Mutating a helical minibinder against a DNA polymerase III gamma subunit domain

The chemical problem at this site was to cover a mostly helical surface where leucine, isoleucine and proline lie beside charged glutamates. Burying a hydrocarbon side chain is generally favorable, whereas taking water away from a carboxylate has a cost. The target was a DNA polymerase III gamma subunit domain-containing protein from Candidatus Nealsonbacteria bacterium CG23_combo_of_CG06-09_8_20_14_all_36_125. All structures and binding outcomes here were computed, not measured.

Target sequence: MELVSKFCDFLCQKKASEAINFLNEITEKGSDLQEFAKILINYLRQALILRLSGLSAKEAENPLITGLTKEEFQKLEKQAFAFTEGELRNILNLFLEAENKMKYSPIPQLPLELAIIESCGIT

Starting minibinder, 68 residues: SAAAIERIYLRLLSKYVKMYPRRIQRAKDAGDDDSEERVKELTEQLIEVASMILTPLARHRARVRAAQ

Design 1 changed binder Arg63 to Lys on helix 2, where the arginine had no stable contact with the target. Predicted affinity stayed about the same, and the starting design remained the running best. The lysine found no partner either.

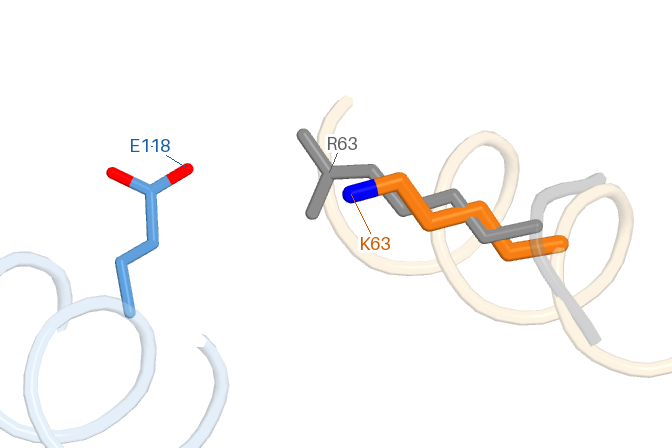
Binder Arg63 to Lys near target Glu118, with the old side chain in gray, the new one in orange and the target residue in blue. Dashes in these pictures mark polar contacts in a single prediction; the text follows the consensus of the predictions, so the two can differ.

Design 2 changed Met52 to Ile on helix 2. The methionine lay against target Leu110, Pro111 and Leu114. The mutation left a weaker predicted binder. Isoleucine reached only Leu110, and binder Arg11 lost its hydrogen bond to target Ser17. The shorter, branched side chain probably could not span the patch.

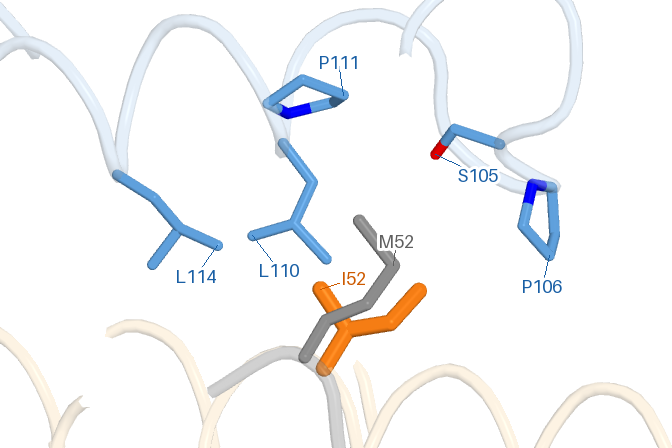
Binder Met52 to Ile, with target Leu110, Pro111 and Leu114.

Design 3 changed Tyr20 to Asp on helix 1, where the ring grazed target Pro106 and Ile107. The variant was predicted to bind worse. Aspartate made no lasting contact, so even light cover of this nonpolar loop may have been useful.

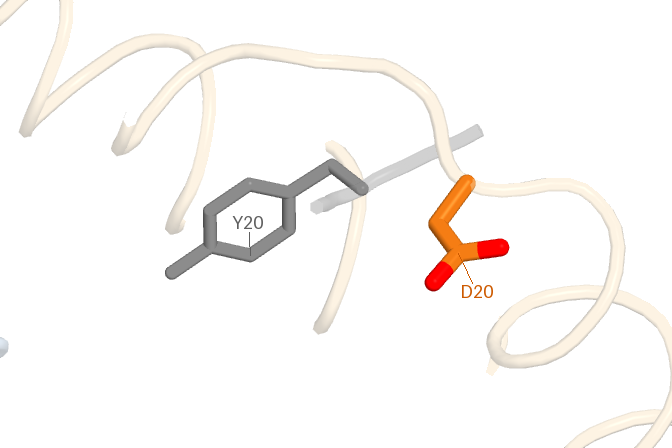
Binder Tyr20 to Asp, with the old binder laid onto the new pose.

Design 4 changed the unengaged Arg63 to Ala. The computed effect on binding was about nil. Alanine also stayed clear of the target, and the hydrogen bond from binder Arg11 to target Ser17 disappeared at no evident cost.

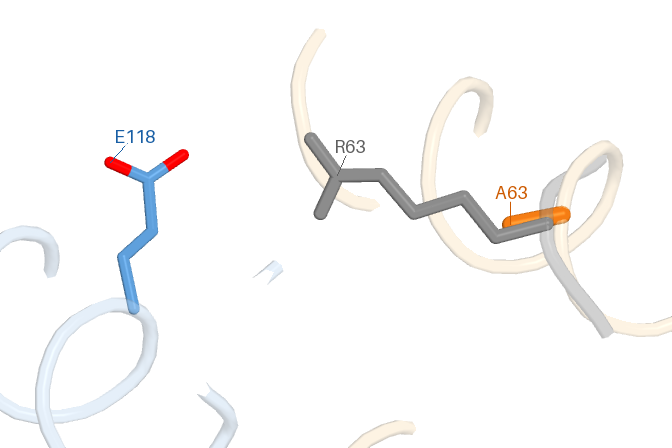
Binder Arg63 to Ala near target Glu118.

Design 5 combined Leu12 to Asn on helix 1 with Met52 to Lys and Arg59 to Gln on helix 2. Leu12 had rested on target Glu113, Met52 had covered the patch around target Leu110, and Arg59 had formed a salt bridge with target Glu118. The prediction was sharply reduced binding. No reliable pose emerged. Putting polar groups into nonpolar packing was a plausible cause, though the mutations were not separated here.

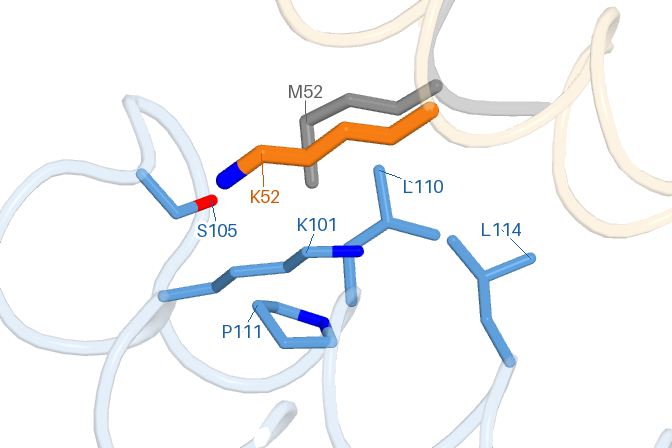
Binder Met52 to Lys, laid onto the earlier design's pose, with target Lys101, Leu110, Pro111 and Leu114.

Design 6 changed Ala27 to Val on helix 1, at a position with no persistent target contact. Predicted affinity went up, and this became the running best. Valine did not engage the target either, so the contacts did not explain the gain.

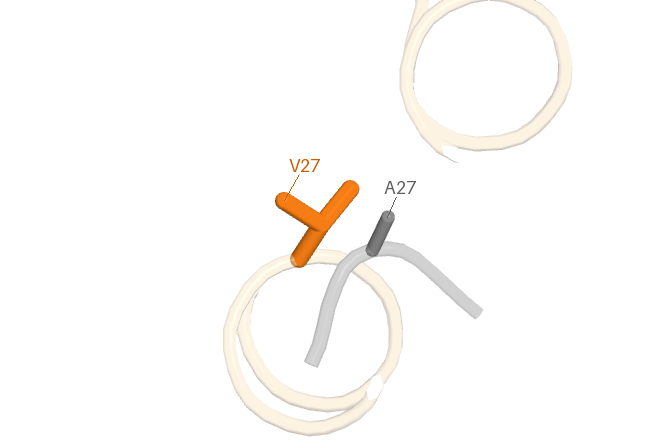
Binder Ala27 to Val, with no target residue close enough to draw.

Design 7 changed Ala50 to Ser on helix 2, also off the interface. It left an about equally good binder in the prediction and was not kept. Serine made no target contact, although binder Leu12 now reached target Ile117.

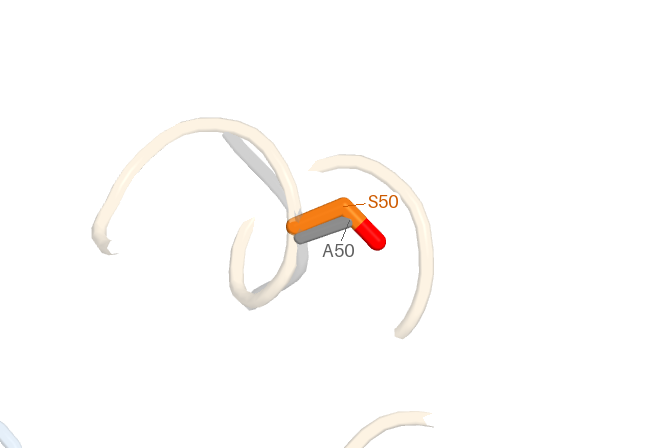
Binder Ala50 to Ser, with no target residue close enough to draw.

Design 8 changed Met19 to Phe on helix 1, where methionine brushed target Ile107. The variant was expected to bind worse than the running best. The rigid ring found no stable contact, perhaps fitting less easily than methionine. Binder Lys15 gained a hydrogen bond to target Asn24 and a salt bridge to target Glu113, but these did not compensate.

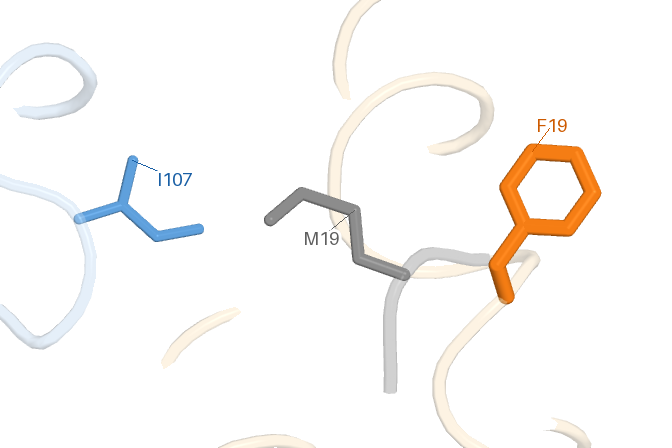
Binder Met19 to Phe beside target Ile107.

Design 9 combined Ile8 to Val on helix 1 with Ser35 to Ala and Glu48 to Ile on helix 2. Ile8 had sat against target Ile117 and Glu48 against target Pro106, while Ser35 had no partner. The computed effect was favorable, and all three mutations entered the running best. Val8 and Ile48 kept the same partners, Ala35 had none, and binder Leu12 gained target Ile117. Isoleucine may have suited the proline ring better than a carboxylate did, but no design isolated that change.

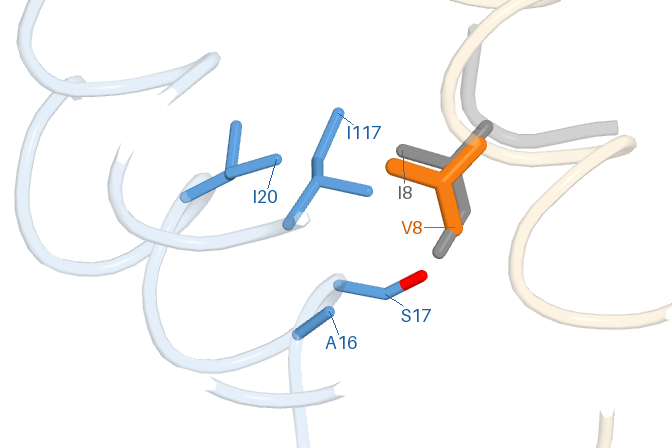
Binder Ile8 to Val, with target Ala16, Ser17, Ile20 and Ile117.

Design 10 combined Ile5 to Val and Arg11 to Tyr on helix 1 with Arg59 to Lys. Ile5 had packed against target Gly121, Arg11 had hydrogen-bonded to target Ser17, and Arg59 by now only skimmed target Glu118. The prediction was essentially unchanged binding, and the set was not kept. Val5 lightly touched target Ile117 and Gly121, Tyr11 grazed target Asn24, and Lys59 was unpaired. A new salt bridge from binder Lys15 to target Glu113 may have offset the looser contacts.

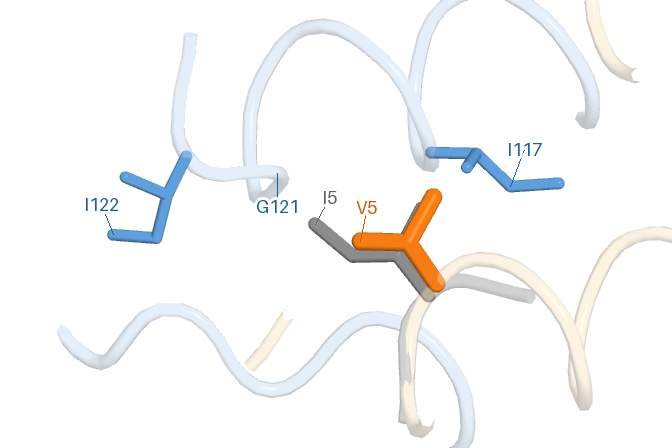
Binder Ile5 to Val, with target Ile117, Gly121 and Ile122.

Design 11 changed Pro56 to Ala on helix 2, where proline just reached target Leu114. Predicted affinity rose, making this the running best. Alanine touched Leu114 just as lightly, but other contacts shifted. Binder Ile5 gained target Cys120, binder Leu12 traded target Ile117 for Leu110, binder Lys15 paired with target Glu113, and binder Val49 lost target Ile107. Proline lacks the backbone NH used in helical hydrogen bonds, so its removal may have let the helix settle differently.

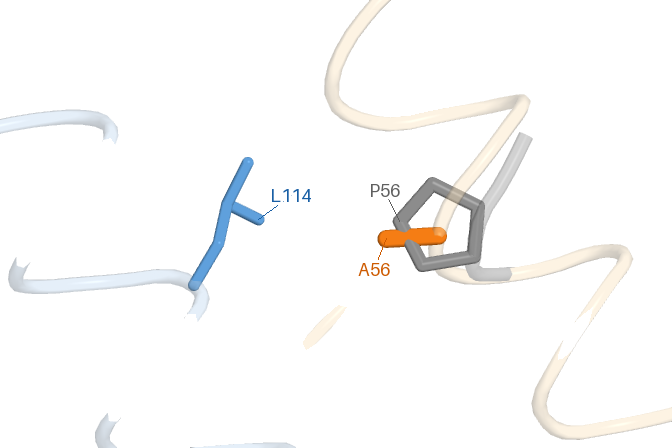
Binder Pro56 to Ala beside target Leu114.

Design 12 changed the new Ala56, at the fringe of target Leu114, to Gly. The modelled binder was about equally good, and alanine stayed. Glycine had no steady contact, while binder Met19 settled onto target Ile107. This suggested that losing proline had mattered more than gaining alanine's methyl group.

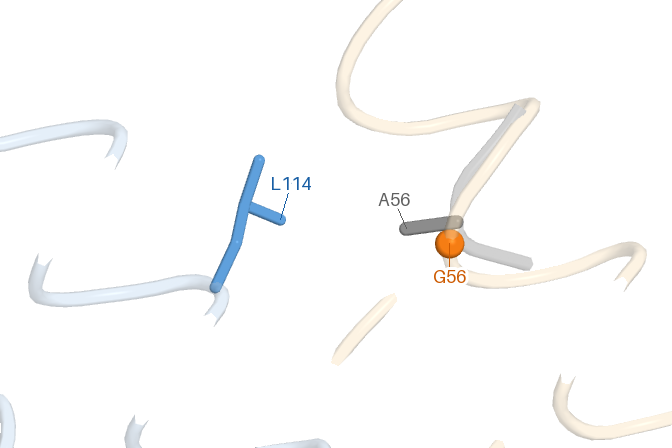
Binder Ala56 to Gly beside target Leu114.

Design 13 changed Tyr9 to Thr on helix 1. The ring had lain across target Leu114 and Ile117. The variant was predicted to bind worse. Threonine barely reached Ile117 and was probably too short to replace the ring. Binder Ile5, Leu12 and Lys15 also lost their respective contacts with target Gly121, Leu110 and Glu113.

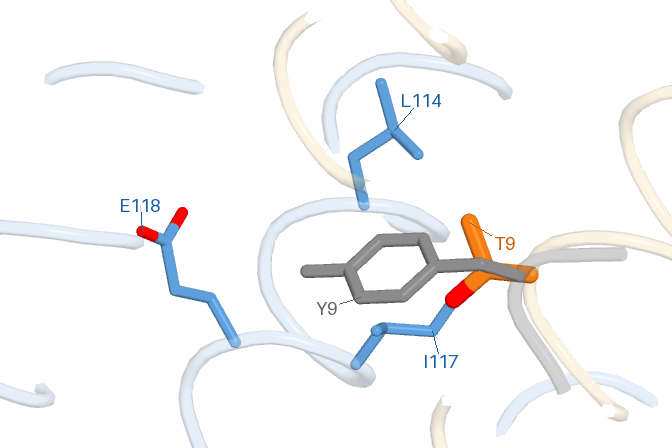
Binder Tyr9 to Thr, with target Leu114, Ile117 and Glu118.

Design 14 combined Ile5 to Leu and Tyr16 to Met on helix 1 with Gln45 to Lys on helix 2. Ile5 had touched target Cys120 and Gly121, and Gln45 target Pro106. Tyr16 had covered target Ile107, Leu110 and Glu113, hydrogen-bonding to that glutamate. The computed effect was strongly unfavorable. Leu5 met target Ile117 and Cys120, Lys45 kept Pro106, and Met16 held only Ile107. Among other shifts, binder Met52 left target Leu114 and the Lys15 salt bridge broke. Losing the tyrosine's ring and hydroxyl was a likely contributor, but was not tested alone.

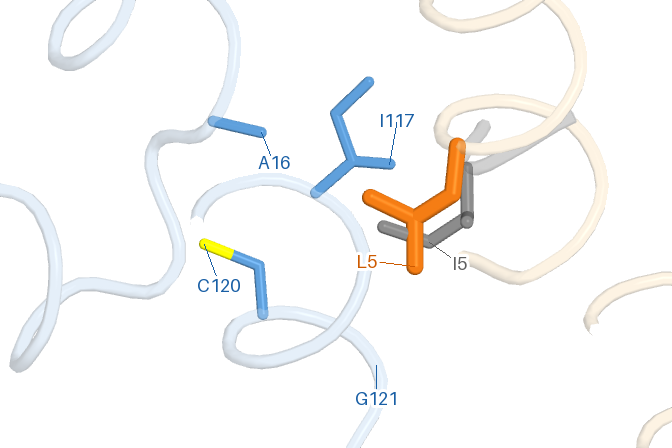
Binder Ile5 to Leu, with target Ala16, Ile117, Cys120 and Gly121.

Design 15 changed Leu12 to Asn by itself. The leucine had nestled against target Leu110 and Glu113. The prediction was greatly reduced binding. Asparagine hydrogen-bonded to Glu113 and touched target Ile117, while target Leu114 lost binder Met52 and met binder Ala56. The new hydrogen bond apparently could not repay the lost nonpolar packing and the cost of burying an amide.

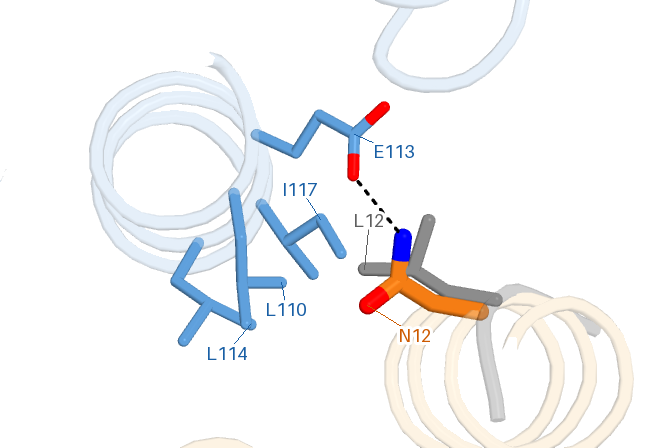
Binder Leu12 to Asn, with target Leu110, Glu113, Leu114 and Ile117.

Design 16 changed Val49 to Met on helix 2, where valine sat against target Pro106 and Leu110. Predicted affinity fell steeply. Methionine contacted target Ile107 and Leu110, and binder Arg63 came away from target Ile122. The longer side chain may have crowded a snug space and shifted the helix.

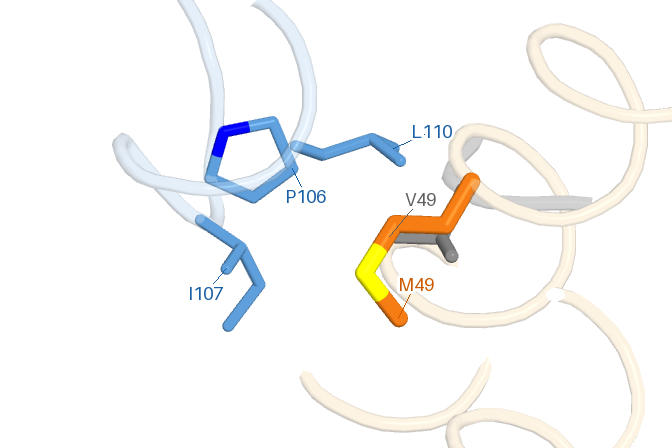
Binder Val49 to Met, with target Pro106, Ile107 and Leu110.

Design 17 combined Val8 to Ala and Lys15 to Tyr on helix 1 with Ile53 to Val on helix 2. Val8 had touched target Ile117, Lys15 had paired with target Glu113, and Ile53 had leaned on target Leu110. The mutations left a much weaker predicted binder. Ala8 kept Ile117 and Val53 reached target Leu110 and Leu114, but Tyr15 had no partner and binder Arg63 lost target Ile122. The missing salt bridge, the smaller nonpolar side chains, or both could have been responsible.

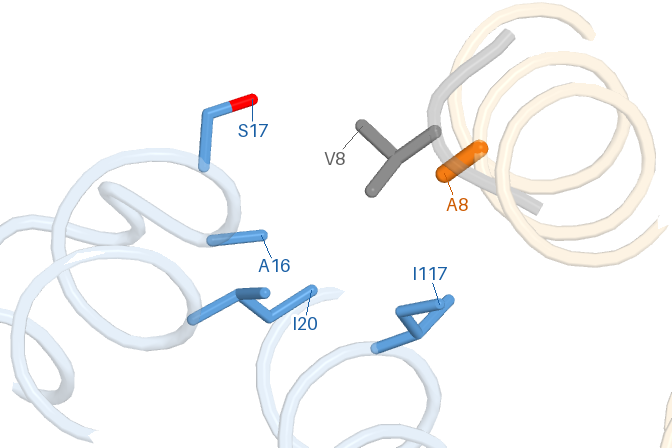
Binder Val8 to Ala, with target Ala16, Ser17, Ile20 and Ile117.

The overall best was design 11, carrying Ile8 to Val, Ala27 to Val, Ser35 to Ala, Glu48 to Ile and Pro56 to Ala. It was predicted to bind far better than the start, with a confidently modelled interface.

Final sequence: SAAAIERVYLRLLSKYVKMYPRRIQRVKDAGDDDAEERVKELTEQLIIVASMILTALARHRARVRAAQ

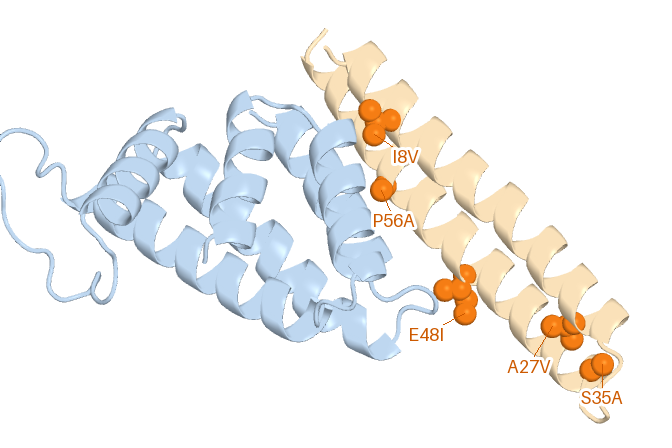
The final complex, with the target in pale blue, the binder in pale orange and side chains that differ from the start as orange spheres.

The predictions favored close nonpolar cover of target Pro106, Ile107, Leu110, Leu114 and Ile117. On binder helix 1, that meant aliphatic residues at 5 and 8, a large ring at 9 and leucine at 12. On helix 2, it meant compact valine at 49 and long, flexible methionine at 52, accompanied by isoleucines at 48 and 53 and no proline at 56. Valine at 27 helped for reasons the contacts did not show. The favored design also met target Glu113 with the hydroxyl of binder Tyr16 and the charge of binder Lys15, although neither was tested alone. Binder Arg63 finished in a salt bridge with target Glu118, but had been replaceable in the starting design. The predictions argued against asparagine at 12, shorter side chains at 9 or 52, a longer one at 49, phenylalanine at 19 and aspartate at 20.